The target is the ATP-binding protein of an ABC transporter from Peptostreptococcaceae, or possibly one domain of it.

Target sequence: MDKIIEIKNMSFKYDKDYILKDINLDVFRGDFVGIIGPNGTGKSTLLKLILGQLKPNSGSLNLFGSPAWSCKKTGRVGYVAQVGLSRGMDFPATVGEIVMLNMYKEVGLFKFPKKEHREAVKKALDTVGMLDYINKSFSDLSGGQQQRVIIAKAIVNQPEVLILDEPTSGIDHQSEEILYQLLDRLNQEYNITILMISHDLKKIKEHSNKLIELDTFEKEAN

Starting binder, a 66-residue minibinder: MLSKKKKYVLRIVKLFAYSALQEGYIDEEELDFVLDYAEFAVRTGSVKEAEKALKELLEAIYKEFQ

Computed backbone of the complex, before any changes:
């Protein structure tokens, strides 16, 4: 089996108290992994560790066969951050412009996109069912539509792994259903490995083939 | 009045800056700084000087995500 992510006896703390302790997880190519647990159990910290933004205090965490903090990830990992960090600020961009942002390593910063880059954007938007909206203002979309555009941005470079931080937060029930159907298609038809933080235990269990539950543990006394 | 190229440079920086806010790389005060800095750079320098300064700014914001 092709292991994309391998976590062995991994622990992490910012200060004195461990946030993650003795974590073990094997993620194979094609997995759909759900990350669950109460708030404050280190779910987003685990994603940061996998993304190589943080280095574990002990144990190991490998991505693509190398330590995640030194791994060459360009174009291989798509990341969808939790939506809603902006406090109602209008994003003054068209749908197509937002997806194109992930093409600028290929385009060259401040250079004009070529036909091949525009076609890649169209294909990504078509995959998420948003092609007809390419010239629409992103701010005019529903929350569910906006989330699908962000997924298009994350997949435009055809990553091997898609990492999503609470992607259903702030969207309605019908949009959530559409999002899970899209994620299933990306996983099953496009063979993209998915890691997803979710608070919806029923839905994530229905769609994932592997769950990791992060638990609160007591602070160590003295 | 800004040239078409300088307007394009500002547009690209604006797009990346708002994306960075949405993704949590910067906050609203940092967004305001980035936008003001970009405006200053295109109004006080050549196109090439502005592009260099703003490329460096964007790389500093995004360098942890390659």
């Amino acid at each position: 089996m092709d292991k994309i992510i391998e976590i062995k006896n991994m622990s992490f703390k910012y200060d004195k108290d461990y946030i993650l302790k003795d974590i073990n997880l094997d993620v194979f190519r094609g997995d759909f992994v759900g990350i669950i647990g109460p708030n404050g159990t280190g779910k987003s910290t685990l994603l940061k560790l996998i993304l190589g933004q943080l280095k574990p205090n002990s144990g190991s965490l490998n991505l693509f066969g190398s330590p995640a903090w030194s791994c060459k990830k360009t174009g291989r990992v798509g990341y969808v951050a939790q939506v809603g960090l902006s406090r109602g600020m209008d994003f003054p961009a068209t749908v197509g412009e937002i997806v194109m942002l992930n093409m600028y390593k290929e385009v060259g910063l401040f250079k004009f996109p070529k036909k091949e880059h525009r076609e890649a954007v169209k294909k990504a938007l078509d995959t998420v069912g948003m092609l007809d909206y390419i010239n629409k203002s992103f701010s005019d979309l529903s929350g569910g539509q906006q989330q699908r555009v962000i997924i298009a941005k994350a997949i435009v470079n055809q990553p091997e792994v898609l990492i999503l931080d609470e992607p259903t937060s702030g969207i309605d029930h019908q949009s959530e259903e559409i999002l899970y159907q899209l994620l299933d298609r990306l996983n099953q038809e496009y063979n993209i490995t998915i890691l997803m933080i979710s608070h919806d235990l029923k839905k994530i269990k229905e769609h994932s083939n592997k769950l990791i539950e992060l638990d609160t543990f007591e602070k160590e006394a003295n | 009045m800004l040239s078409k190229k300088k307007k394009y440079v500002l547009r690209i920086v604006k797009l990346f800056a708002y994306s960075a806010l949405q993704e949590g790389y910067i906050d609203e005060e940092e967004l305001d700084f980035v936008l003001d800095y970009a405006e200053f750079a295109v109004r006080t320098g050549s196109v090439k000087e502005a592009e260099k300064a703003l490329k460096e700014l964007l790389e500093a914001i995004y360098k942890e995500f390659q």

The site on the target combined helix residues, including Leu101 and Tyr104, with loops carrying Phe91 and Pro92, and Leu109 and Phe110. Glu97 and Lys153 added charge to this largely hydrophobic surface. The starting binder laid its first helix across the site, with its third helix against the target's Leu109 and Phe110. All structures, gains, losses and neutral effects described here were computed rather than measured.

Each step was made on, and compared with, the best design so far, called the reference. Changes always refer to binder residues.

## Step 1: positions 19, 28 and 55

With Ser19→Gln, Glu28→Lys and Lys55→Arg, the binder was predicted to hold the target more firmly, and it became the reference. In helix 1, Gln19 kept serine's hydrogen bond to target Lys153 and also reached Leu101. Position 28, in helix 2, lost a faint contact with target Arg87, while position 55, in helix 3, stayed against target Leu109. Elsewhere, binder Lys5 and Tyr8 gained contact with target Phe112 and Lys111, though binder Glu23 lost its salt bridge to Lys153. Glutamine's reach may have helped, but no change was isolated.

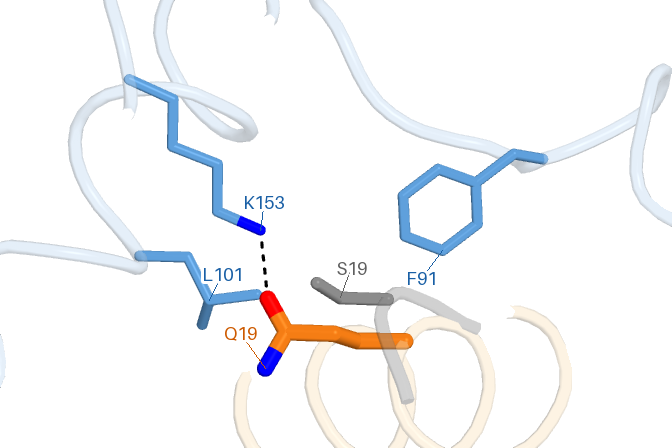
Ser19→Gln near target Phe91, Leu101 and Lys153, with the old side chain gray, the new one orange and target residues blue. Only one of the repeated predictions is pictured each time, with dashes for its possible hydrogen bonds; the text counts only contacts that most of the models share.

## Step 2: position 1

Predicted binding strength for the Met1→His variant seemed level with the reference, so the change was not kept. Neither side chain made lasting contact with the target from this end of the chain.

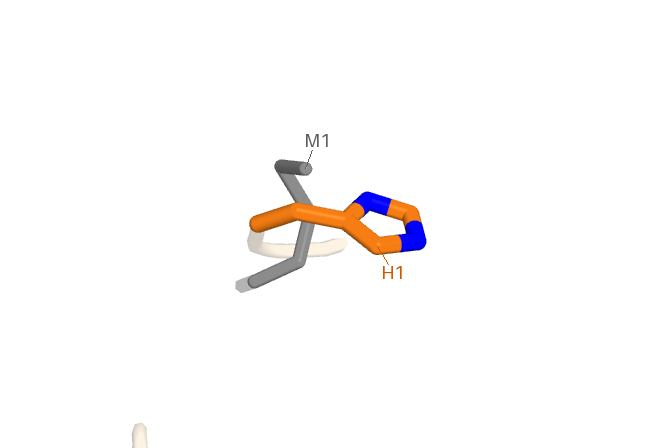
Met1→His, with no target residue close enough to draw.

## Step 3: positions 15, 64 and 65

The Leu15→Val, Glu64→Trp and Phe65→Leu variant was set against the reference, and its modelled binding was inferior. In helix 1, the shorter Val15 kept target Ala93 and Leu101 but exchanged Glu97 for Phe91. In the binder's tail, Trp64 found no steady partner, and Leu65 only grazed target Gln53, whereas phenylalanine had rested against Tyr104. Binder Gln19 also lost its hydrogen bond. The smaller side chains at 15 and 65 may have fitted less well, and all three changes were dropped.

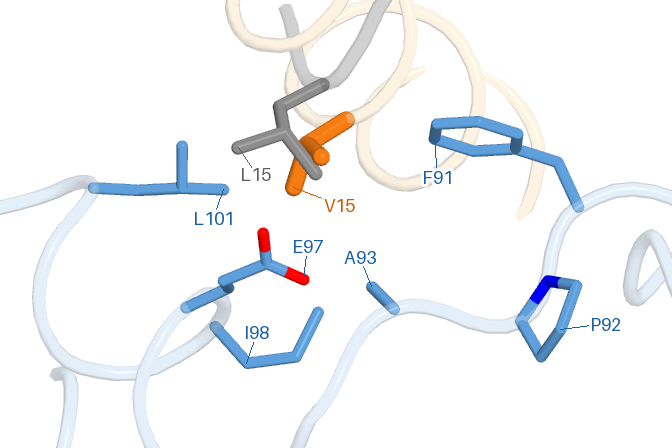
Leu15→Val among target Phe91, Ala93, Glu97 and Leu101.

## Step 4: position 64

The Glu64→Tyr variant's affinity was estimated to be close to that of the reference, which stayed in place. This tail position traded a glancing contact with target Tyr104 for one with Gln53, apparently giving the ring little surface to cover.

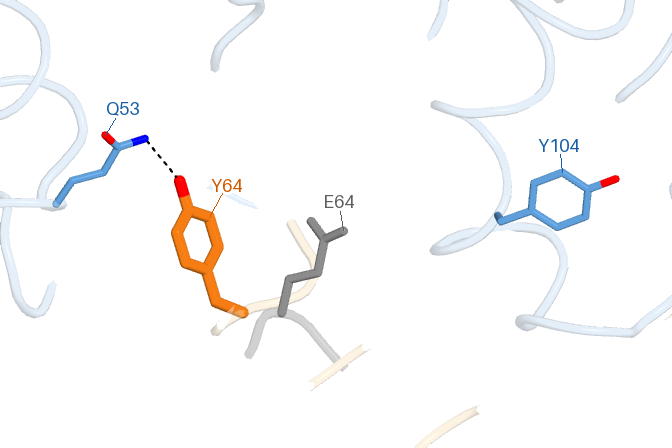
Glu64→Tyr near target Gln53 and Tyr104.

## Step 5: positions 9, 55 and 58

With Val9→Ile, Arg55→Ser and Leu58→Tyr, the binder was predicted to hold the target less firmly. Ile9 in helix 1 still met target Phe110, and Tyr58 in helix 3 still met target Leu109, but Ser55 only brushed that loop. Arginine's long carbon stem can cover a hydrophobic neighbour, so its loss was a plausible cause, although added bulk at 9 or 58 could also have mattered. None was kept.

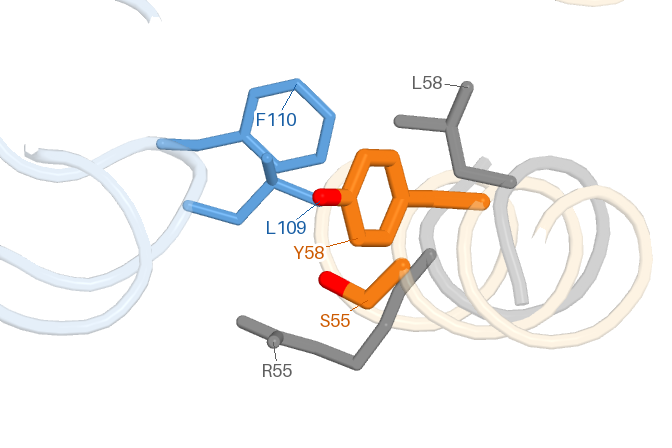
Leu58→Tyr and Arg55→Ser beside target Leu109 and Phe110.

## Step 6: positions 21, 22 and 65

Computed binding strength for the Leu21→Lys, Gln22→Phe and Phe65→Leu variant seemed level with the reference, which was retained. In helix 1, position 21 had no stable contact before or after. Phe22 lay against target Arg87, Phe91 and Phe138, where glutamine had only skimmed the first two. Meanwhile, position 65 lost target Tyr104, so a gain and a loss may have cancelled.

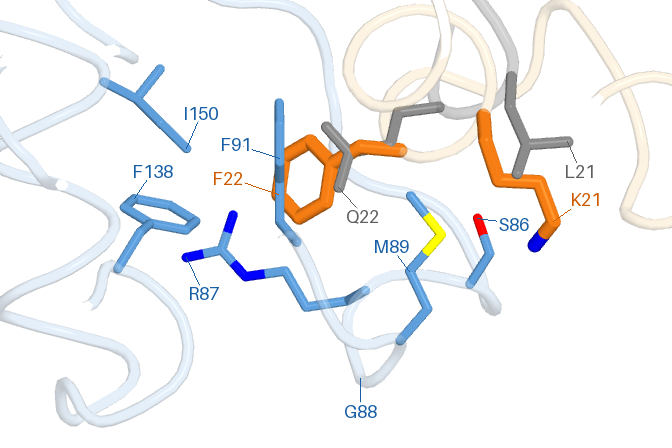
Gln22→Phe and Leu21→Lys near target Arg87, Met89, Phe91 and Phe138.

## Step 7: positions 5, 15 and 18

Set against the reference, the Lys5→Arg, Leu15→His and Tyr18→Leu variant showed far inferior predicted binding and was discarded. It could not be placed reliably on the target, leaving its contacts unknown. In the reference, these helix 1 residues spanned the site: Lys5 hydrogen-bonded to the backbone of target Phe110, Leu15 met target Ala93, Glu97 and Leu101, and Tyr18 covered target Phe91 and Pro92. A polar histidine in leucine's largely hydrophobic seat was one possible cause.

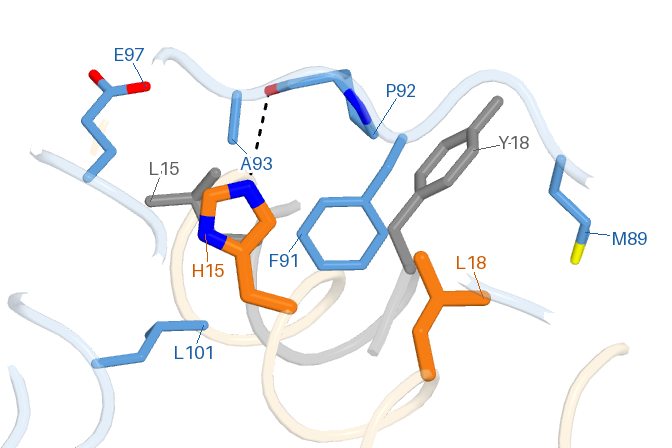
Leu15→His and Tyr18→Leu with target Phe91, Pro92, Ala93, Glu97 and Leu101.

## Step 8: position 21

The Leu21→Gln variant's affinity was estimated to be near that of the reference, and the change was set aside. Neither residue engaged the target steadily, which probably explained the indifference to polarity.

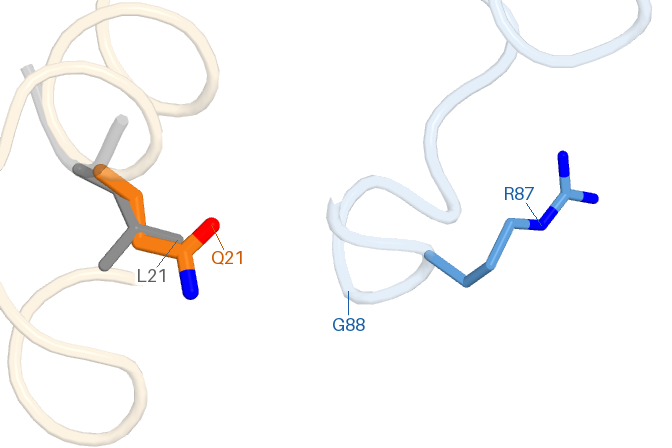
Leu21→Gln near target Arg87 and Gly88.

## Step 9: position 14

With Lys14→Arg, the binder was expected to hold the target about as firmly, so the reference stood. This helix 1 change preserved the positive charge and loosened a contact with target Pro92 at no evident cost.

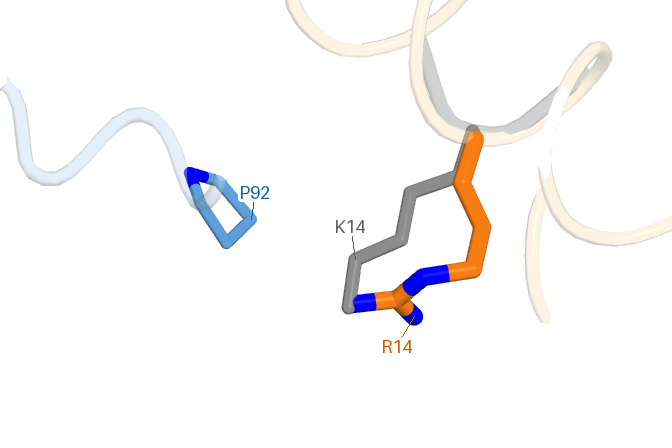
Lys14→Arg beside target Pro92.

## Step 10: positions 16, 54 and 55

Predicted binding strength for the Phe16→Leu, Leu54→Val and Arg55→Met variant seemed far lower than for the reference, and it was dropped. No dependable bound arrangement emerged. Previously, Phe16 in helix 1 had bridged target Leu101, Tyr104 and Leu109, while binder Leu54 and Arg55 had met Phe110 and Leu109. Shrinking side chains around this hydrophobic patch may have undermined it, though the individual effects could not be separated.

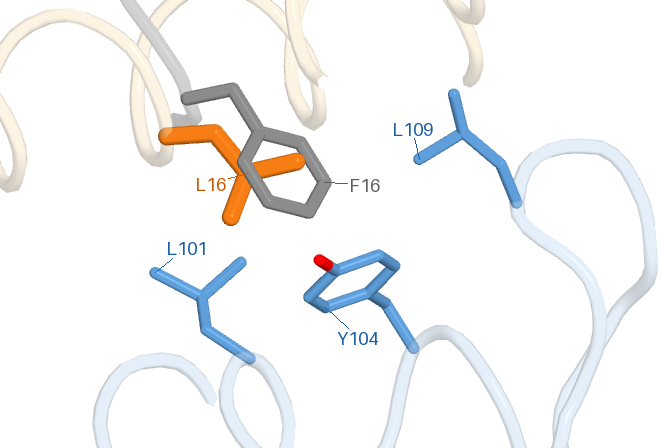
Phe16→Leu with target Leu101, Tyr104 and Leu109.

## Step 11: positions 19, 54 and 65

The Gln19→Ile, Leu54→Ile and Phe65→Met variant was compared with the reference, and its computed binding was far inferior. Its position on the target was too uncertain for contacts to explain the result. Isoleucine's side chain cannot replace Gln19's hydrogen bond to target Lys153, and the other changes reshaped residues that had met target Phe110 and Tyr104. Any of these might have contributed, and none went forward.

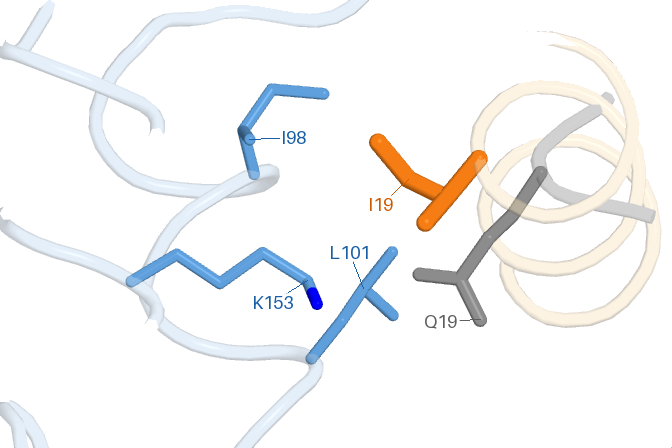
Gln19→Ile with target Ile98, Leu101 and Lys153.

## Step 12: position 22

The Gln22→Phe variant's affinity was estimated to be higher than that of the reference, which it replaced. Glutamine had scarcely reached target Arg87 and Phe91, whereas the ring settled against Val83 and Phe91. Binder Gln19 also gained contact with Phe91. The benefit belonged to this single change, probably through burial of hydrophobic surface. That suggested Leu21→Lys, Phe65→Leu or both had offset it in step 6.

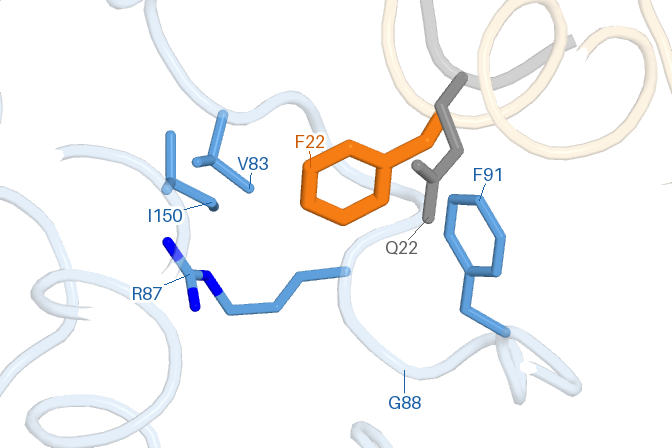
Gln22→Phe among target Val83, Arg87, Phe91 and Ile150.

## Step 13: positions 5, 18 and 19

With Lys5→Glu, Tyr18→Arg and Gln19→Asn, the binder was predicted to hold the target less firmly. Arg18 and Asn19 kept their predecessors' partners, but Glu5 lost both the hydrogen bond to target Phe110's backbone and the contact with Phe112. Binder Arg11 also lost its hydrogen bond to target Pro92, and binder Leu15 parted from target Leu101. Together the changes appeared to loosen helix 1 on the target, and they were rejected.

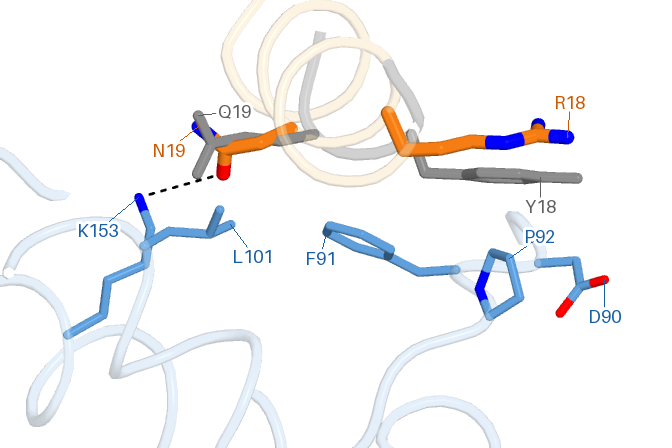
Gln19→Asn and Tyr18→Arg with target Phe91, Pro92, Leu101 and Lys153.

## Step 14: positions 13, 21 and 33

Modelled binding strength for the Val13→Ala, Leu21→Ala and Phe33→Lys variant seemed higher than for the reference, and all three changes were carried forward. In helix 1, Ala13 touched target Phe110 more lightly than valine had, and Ala21 preserved the contact with target Met89 that leucine had by then acquired. Position 33, in helix 2, remained off the interface. Binder Glu23 regained its salt bridge to target Lys153, which may have helped, but the changed residues' own contacts did not explain the gain.

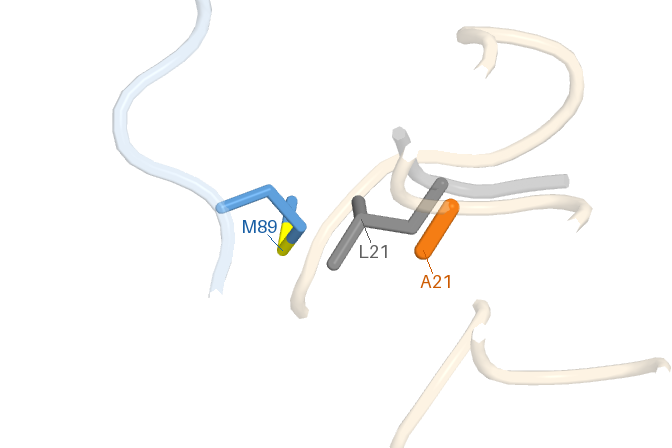
Leu21→Ala beside target Met89.

## Step 15: positions 16, 18 and 58

Set against the reference, the Phe16→Gly, Tyr18→Phe and Leu58→Val variant showed far inferior predicted binding and was discarded. Gly16 lost target Tyr104 and Leu109 and hardly reached Leu101. Phe18 kept target Phe91 and Pro92, while position 58 lost contacts that were already faint. Removing the ring at 16 was the likeliest cause, since glycine leaves a gap and tends to destabilize helices, but it was not tested alone.

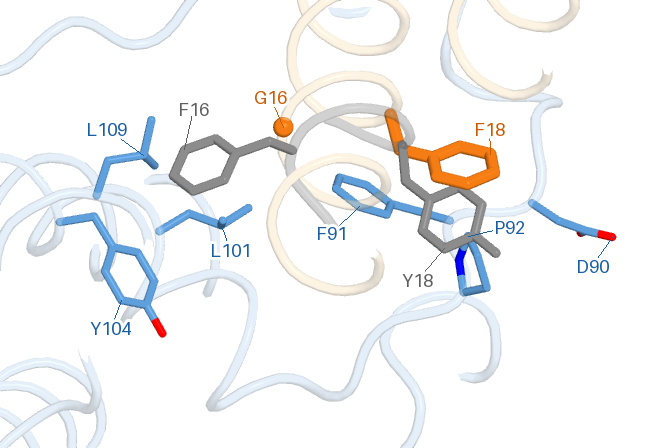
Tyr18→Phe and Phe16→Gly with target Phe91, Pro92, Leu101, Tyr104 and Leu109.

## The final design

The best design came from step 14 and was predicted to bind far better than the start. It carried Val13→Ala, Ser19→Gln, Leu21→Ala, Gln22→Phe, Glu28→Lys, Phe33→Lys and Lys55→Arg.

Final sequence: MLSKKKKYVLRIAKLFAYQAAFEGYIDKEELDKVLDYAEFAVRTGSVKEAEKALRELLEAIYKEFQ

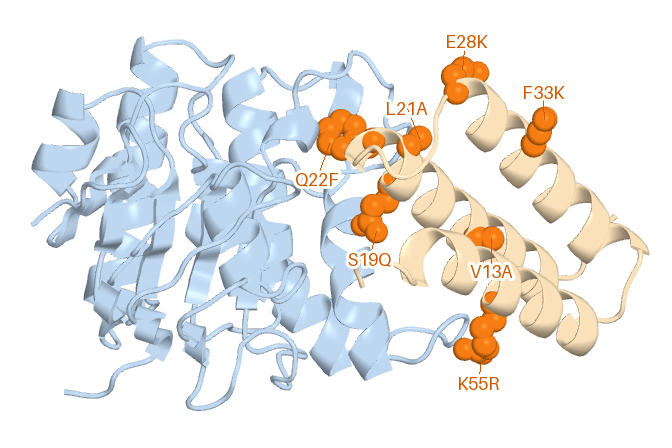
The final complex, with the target pale blue, the binder pale orange and side chains that differ from the start as orange spheres.

## What the target wants

The predictions favored a first helix with large hydrophobic side chains: Leu15 and Phe16 around target Leu101, and Tyr18 and Phe22 around target Phe91. Only Phe22 had its benefit isolated. Binder Tyr8, Val9, Ile12 and Leu54 surrounded target Phe110, and the long Arg55 covered target Leu109.

The favored polar residues were Lys5 for target Phe110's backbone, Arg11 for target Glu97, and Gln19 and Glu23 for target Lys153. Binder positions 1, 14, 21 and 64 tolerated the single changes tried.

The predictions argued against shrinking binder residue 16, making 15 smaller or polar, reversing the charge at 5, cutting 55 down to serine, replacing Leu54 with a beta-branched residue, or removing hydrogen bonding at 19. Each of these cautions came from changes made in combination, so each remained an inference.